# Shaping a minibinder against Caenimonas koreensis argininosuccinate lyase

The starting design was a 93-residue minibinder containing β-strands, loops and helical structure. It had no well-defined position on its target, argininosuccinate lyase from Caenimonas koreensis, of which the sequence below may be a single domain.

Target sequence: MLLAALLPIANTAVAGDADFVLSNRTGYDIESVFVVPTKQKNWGKDHLGDGILANGKSRKISFDKQSTNCVYDIAIHWVGYDSSHDRSWERIDLCAIHKISLYYNEKTDVTTMKAE

Starting design: MKELAVLTKIKSEKDGITVEVILSGIREGELILLFFILDKNGKRNPDKSRKVYAKEENGKIIISEEMKQKLKNFFKKYPSEDAEKYFKIELIN

Backbone model:
Amino acid sequence: MLLAALLPIANTAVAGDADFVLSNRTGYDIESVFVVPTKQKNWGKDHLGDGILANGKSRKISFDKQSTNCVYDIAIHWVGYDSSHDRSWERIDLCAIHKISLYYNEKTDVTTMKAE
Amino acid sequence: MKELAVLTKIKSEKDGITVEVILSGIREGELILLFFILDKNGKRNPDKSRKVYAKEENGKIIISEEMKQKLKNFFKKYPSEDAEKYFKIELIN
Repeated sequence: MLLAALLPIANTAVAGDADFVLSNRTGYDIESVFVVPTKQKNWGKDHLGDGILANGKSRKISFDKQSTNCVYDIAIHWVGYDSSHDRSWERIDLCAIHKISLYYNEKTDVTTMKAE
Repeated sequence: MKELAVLTKIKSEKDGITVEVILSGIREGELILLFFILDKNGKRNPDKSRKVYAKEENGKIIISEEMKQKLKNFFKKYPSEDAEKYFKIELIN
């Protein structure tokens, strides 16, 4: 009598479907990062918590595991600059994109978000 | 590009560490204060910073007990500094 042992397939736990890594490659320090479901009226809590995201550093941003939302708006606030310099991007599918890098072009004053 | 207001900058009498506090933003009625330990050249050190939320009432910055405790914890790394120095910052005066 052959006993077939079924090995369980190890499932990688996914900590929220929208979790991602944000890399700051802009040359400037980021004071706050806001990530809210698209169409939410307020920007909610700063995802950097008590700290900042210095130039050249990365930060994992995680969401409530019970959330099913995939599409978010993202905004940033720079250390040492007023809110007129804030930048935002709308309708980012964070279930499809798990790594984002930010770049800044001083000649055009454009901050670029690149999905990786 | 316009820099945000420096609310206070205090050099420690004991070891010369300088703490700079800036009003980093206002969101949903809350003030965002950013505390920096400055390096010996007077530059902000991003790795030695703390963000604190506060409210404004009649020109005074009101820091909750929760946020005061966060400041105390931050300044444990800098024992020459006393977090209570920063509990009475005025926006106007």

Every structure and every effect on binding described here was computed, not measured. Each variant was made from the best design so far and compared with it, and all changes are to binder residues.

1. K9F+R44K+K51R put an aromatic ring on the binder's first strand and exchanged one basic residue for another in a loop and on the fourth strand. With the starting design unplaced, the old residues had no identifiable partners. Set against that design, the variant was predicted to bind less well. It had no reliable placement either, so contacts could not explain the decline, and the changes were discarded.

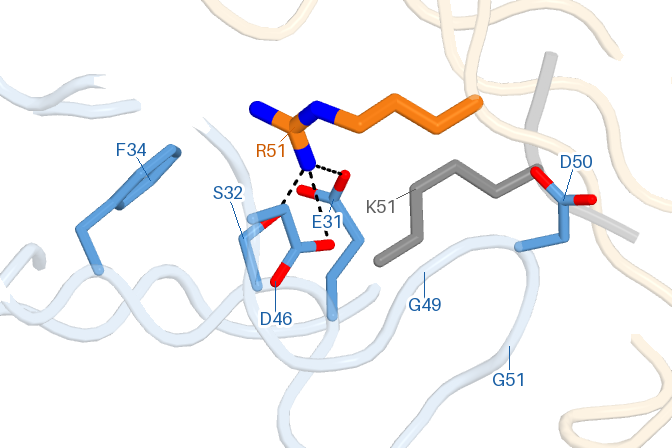
K51R, with the old side chain in gray and the new one in orange, is shown with target residues in blue, including E31, D46 and D50. Only one of the repeated predictions is pictured each time, with dashes for its possible hydrogen bonds; the text counts only contacts that most of the models share.

2. E3G+L34F+K51A+Y53F removed an acid near the binder's N-terminus, enlarged a hydrophobic residue on the third strand, and took a charge and a hydroxyl off the fourth. None of the old side chains had assignable contacts. The predicted outcome, with the starting design as the point of comparison, was a loss. No definite interface formed, and the effect could not be traced to any one change.

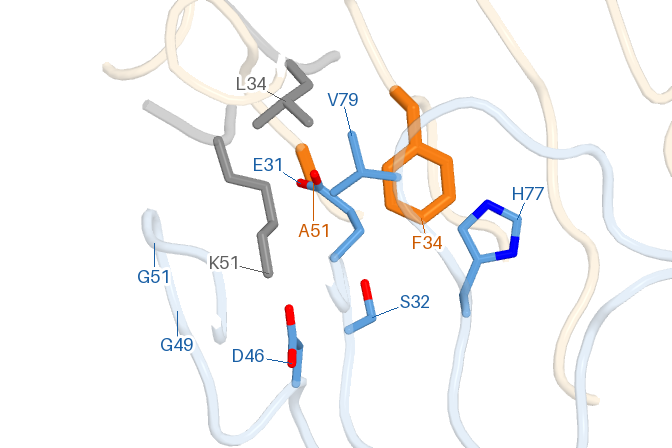
K51A and L34F are shown with target residues including E31, D46, H77 and V79.

3. K2E+I32L+R44E+R50G reversed two positive charges in binder loops, exchanged isoleucine for leucine on the third strand and removed an arginine from the fourth. What the old residues touched was unknown. This variant was one to drop, as it was expected to bind worse. It too lacked a settled position. The shift toward negative charge may have suited this acid-rich target poorly, but there were no contacts to test that idea against.

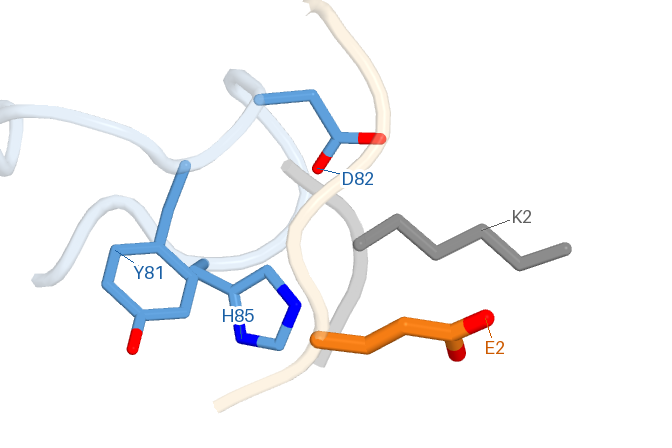
K2E is shown with target Y81, D82 and H85.

4. E28D+P46E+K51N+K70Y shortened one loop acid, added another, and replaced lysines on the binder's fourth strand and first helix, all at positions without established partners. The variant was classed as lowering predicted affinity. Its placement remained uncertain, which left the result without a structural explanation, and the starting design stayed in place.

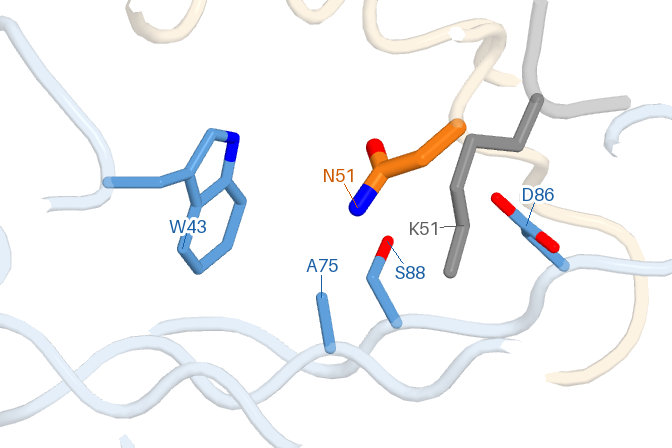
K51N is shown with target W43, A75, D86 and S88, with the old binder laid onto the new pose.

5. R50V replaced a long, charged side chain on the binder's fourth strand with a short, branched one. The arginine had no known target partner. The computed effect was unfavorable for binding, and no dependable contacts emerged to show why. Valine generally suits a β-strand, but suiting the local fold does not guarantee a better interface.

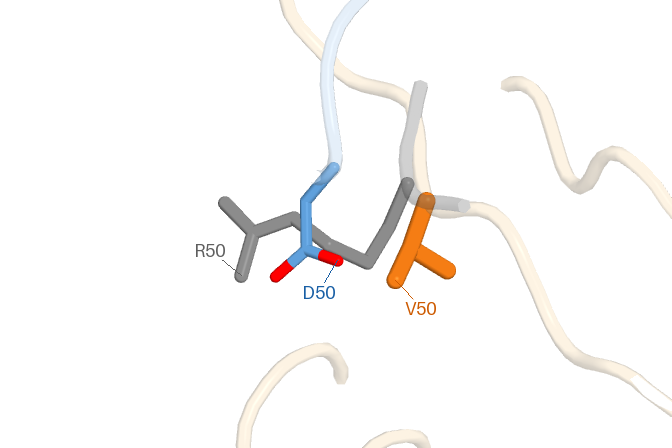
R50V is shown with target D50.

6. R27Y exchanged an arginine on the binder's second strand, again without assignable contacts, for a neutral aromatic residue. Compared with the starting design, its modelled binding was inferior. The variant could not be placed reliably, so it was unclear whether the lost charge or the new ring was responsible.

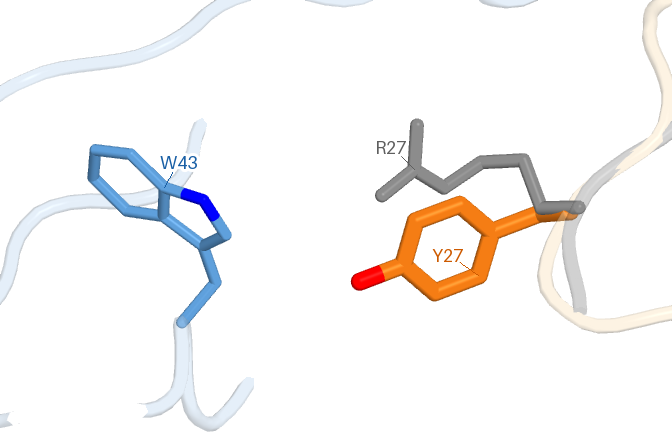
R27Y is shown with target W43, with the old binder superimposed on the new pose.

7. R44D turned a binder loop residue with no defined partner from positive to negative. The predicted result against the starting design was a loss, and the binder still had no clear position. Charge reversal was a tempting explanation, but a variant that kept the charge through R44K had also fared worse, albeit alongside other changes. The cause remained open.

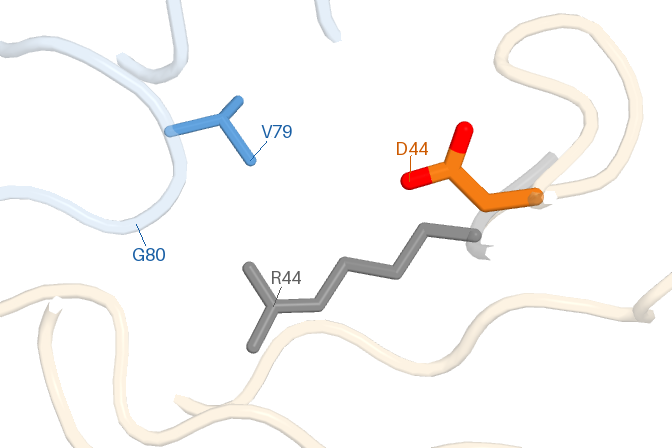
R44D is shown with target V79 and G80.

8. L4M+P46V+S49P+P79I altered four binder loop positions, none with established contacts, introducing a methionine, removing two prolines and adding another. The variant was a keeper, predicted to bind better, and it became the best design so far. The binder now took a definite position. Its M4 lay against target G80, Y81 and D82 and formed a backbone-to-backbone hydrogen bond with G80. Binder V46 rested on target I52 and A54, and binder P49 on target G51 and I52, while binder I79 made no lasting contact. The compact nonpolar residues around target I52 and the flexible methionine at a separate patch plausibly helped fix the orientation, although no change was tested alone.

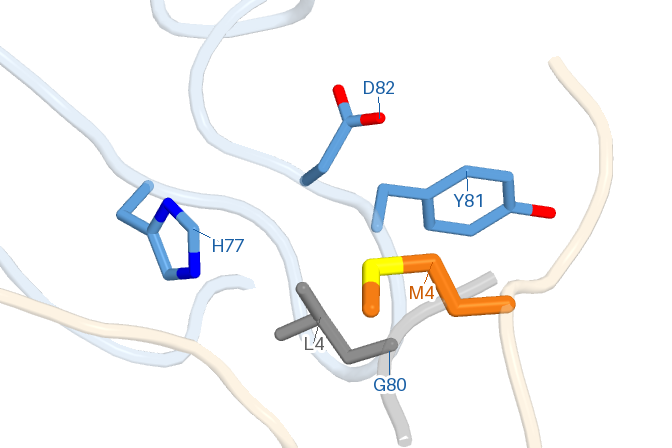
L4M is shown with target H77, G80, Y81 and D82.

9. D47Q put a neutral amide in the binder loop between V46 and P49, where the aspartate had formed a salt bridge with target K57. The change was predicted to be affinity-lowering and was not kept. The binder no longer had a trustworthy placement. Glutamine can hydrogen-bond to lysine but offers no opposite charge, so the missing salt bridge was the likely cause.

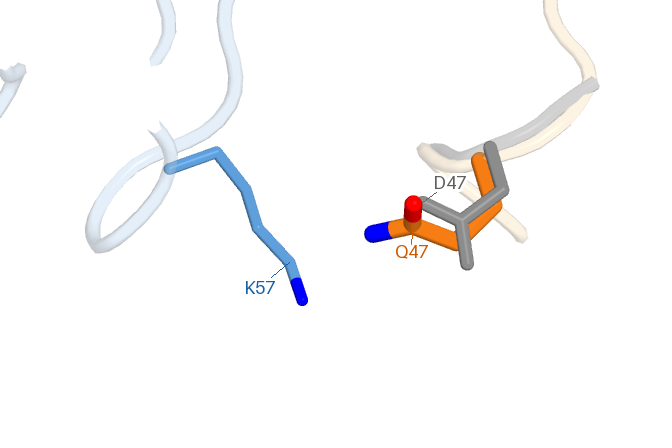
D47Q is shown with target K57.

10. D47S replaced the same binder aspartate, the partner of target K57, with a small hydroxyl-bearing residue. The modelled effect on binding was unfavorable, and the position again became uncertain. Since a longer and a shorter neutral polar residue had both fallen short, the negative charge was probably what mattered. Binder D47 was retained.

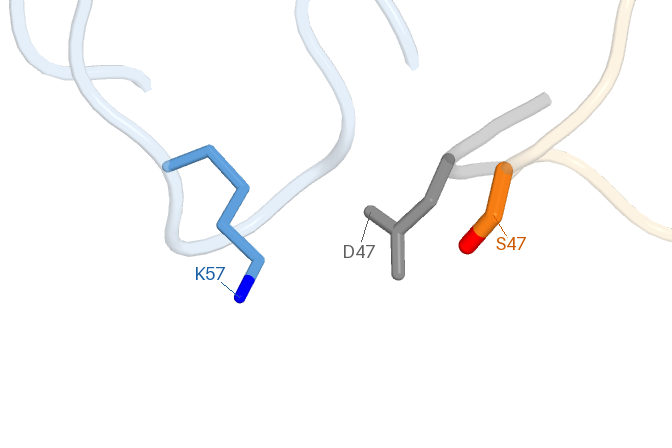
D47S is shown with target K57.

11. M1L+I22Y+I32Y changed the binder's first residue and put tyrosines on its second and third strands. Binder M1 had nestled among target Y28, W78, Y81 and H85, binder I22 had grazed target V79 and G80, and binder I32 had leaned on target E31. Set against the best design so far, the variant's predicted binding was far inferior. No well-defined interface survived. Branched leucine may have fitted the aromatic cluster less well than pliable methionine, or the tyrosines may have crowded the strand surface; the variant could not separate these possibilities.

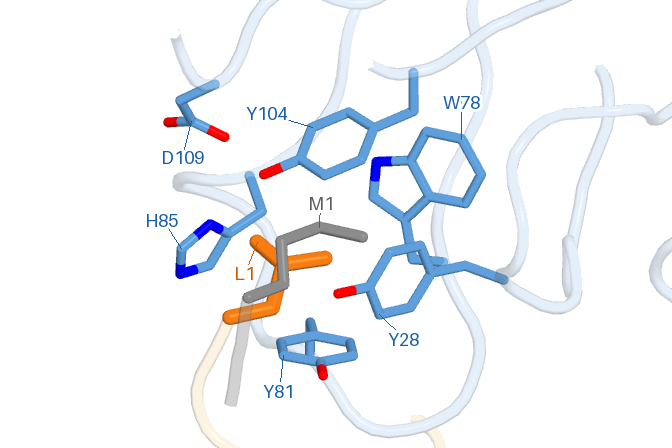
M1L is shown with target Y28, W78, Y81, H85, Y104 and D109.

12. L23H placed a polar ring on the binder's second strand, where leucine had only brushed target G80. The computed outcome, relative to the best design so far, was a gain in binding, and the change was carried forward. Histidine made the same marginal contact, but the neighboring binder S24 acquired a hydrogen bond to the backbone of target W78. The benefit therefore seemed indirect, perhaps arising from a small adjustment in how the strand lay.

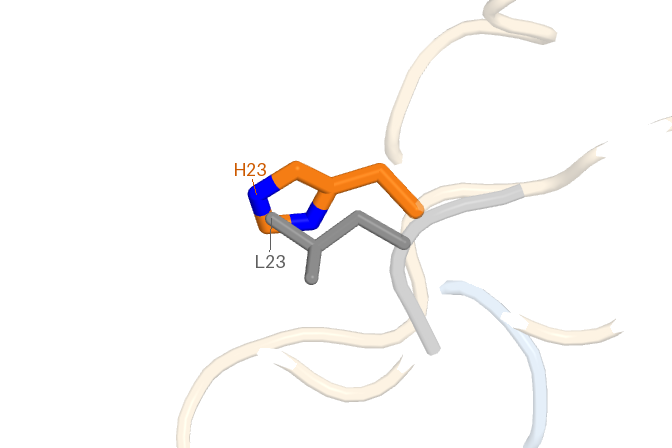
L23H is shown with no target residue near enough to be drawn.

13. S24D+R50L+K51R changed the binder's second and fourth strands. Binder S24 had hydrogen-bonded through its backbone to target H77, and also to the backbones of target W78 and G80. Binder R50 had scarcely reached target D50. Binder K51 had formed salt bridges with target E31 and D46, hydrogen-bonded to the backbones of target E31, G49 and G51, and lain against target D50. This variant was dropped, with far worse predicted binding. It lost its defined position. Aspartate cannot donate a hydrogen bond as serine's hydroxyl does, and arginine's broad, flat tip may not fit a site that surrounds lysine's compact amine. Either could have contributed.

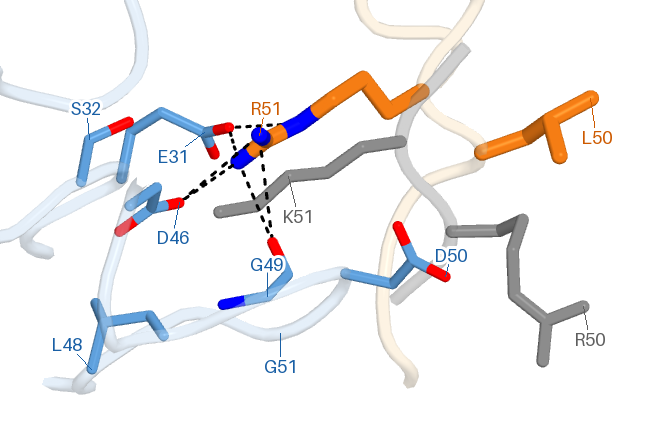
K51R and R50L are shown with target residues including E31, D46, G49, D50 and G51.

14. G25I+R27S+F36S+P49K enlarged a glycine, cut two large side chains down to serine and added a loop charge. Binder G25 had lightly touched target Y81, and binder R27 had lain on target F34. Binder F36 had covered target I52 and V79, and binder P49 had met target G51 and I52. The variant was classed as sharply lowering predicted affinity and was set aside. It could not be placed with confidence. Replacing the ring and the proline beside target I52 with polar residues may have broken up a hydrophobic patch, though the other changes could also have mattered.

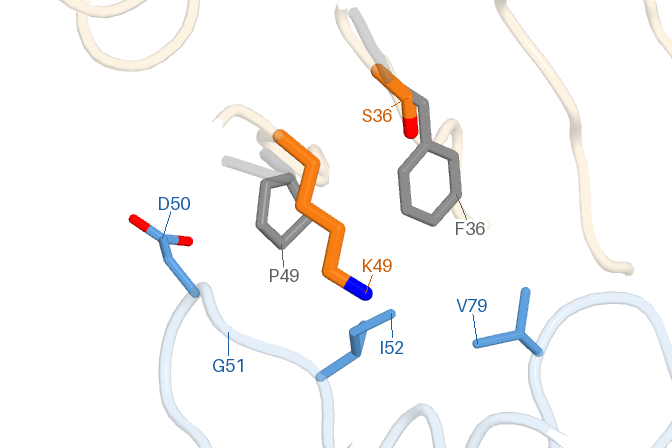
P49K and F36S are shown with target D50, G51, I52 and V79, with the variant laid onto the earlier design's pose.

15. E30K+R50L+I63P reversed a charge on the binder's third strand, removed one from the fourth and put proline in a loop. Binder E30 and I63 had made no persistent target contact, and binder R50 had only skimmed target D50. The predicted effect was strongly favorable for binding, and all three changes were kept. None of the new residues touched the target steadily, but contacts shifted elsewhere. The backbones of binder M1 and K2 gained hydrogen bonds to target E106 and Y81, respectively, and binder A5 paired backbone to backbone with target G80. Binder S24 lost its bond to target W78, and binder P49 left target G51. The N-terminus seemed to have settled better, though the contacts did not reveal why. R50L had also appeared in a much poorer variant and could not be credited alone.

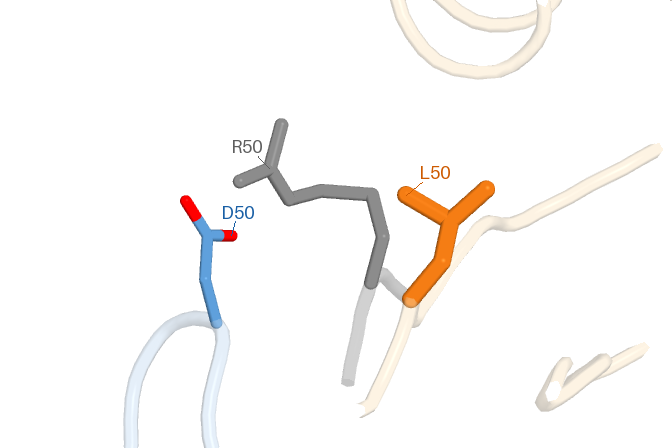
R50L is shown with target D50.

16. F36L made the binder's third-strand residue over target I52 and V79 smaller while keeping it hydrophobic. Against the best design so far, its modelled binding was far inferior, and it was rejected. Leucine held no steady target contact, and binder M4 and I22 both came away from target V79. The backbone bond with target G80 moved from binder A5 to M4, while binder M1 and E3 gained contacts with target Y81. This isolated change suggested that the phenylalanine's reach was needed to span the patch and support the packing around it.

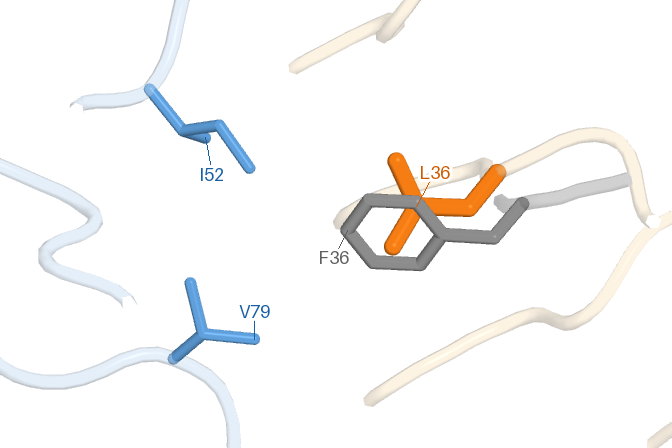
F36L is shown with target I52 and V79.

The best design overall was variant 15, which carried L4M+L23H+E30K+P46V+S49P+R50L+I63P+P79I. It was predicted to bind far better than the starting design, with a confidently modelled interface.

Final design: MKEMAVLTKIKSEKDGITVEVIHSGIREGKLILLFFILDKNGKRNVDKPLKVYAKEENGKIIPSEEMKQKLKNFFKKYISEDAEKYFKIELIN

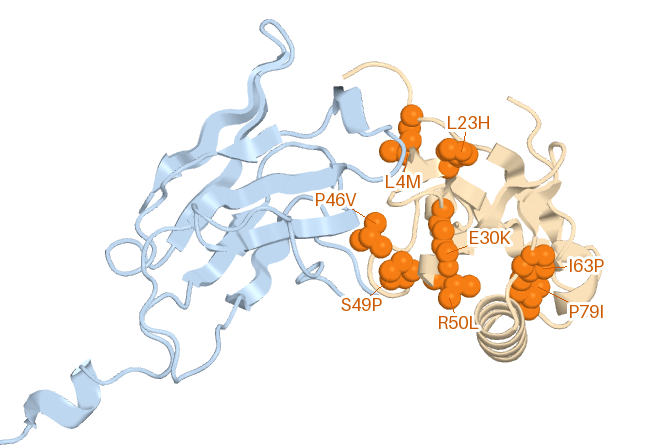
The final complex is shown with the target in pale blue, the binder in pale orange and the side chains that differ from the start as orange spheres.

The predictions favored a binder that covered target I52 and V79 with nonpolar side chains. The clearest preference was for a large aromatic residue at binder position 36, accompanied in the final model by binder M4, I22, L34, V46 and P49. Binder M1 sat among target Y28, W78, Y81, H85 and Y104, while binder K2, A5 and S24 hydrogen-bonded along the target stretch from H77 to Y81.

Around that center, the predictions favored complementary charges: an acid at binder position 47 for target K57, and lysine at binder position 51 for target E31 and D46. Binder R27 and K70 also formed salt bridges, with target E31 and D50 respectively. Of these charged residues, only D47 was tested alone in a defined interface. The changes most clearly worth avoiding were shrinking binder F36 and neutralizing binder D47. Grouped changes gave less direct warnings against replacing binder M1 or K51, putting bulky rings at positions 22 and 32, and introducing charge at positions 24 or 49.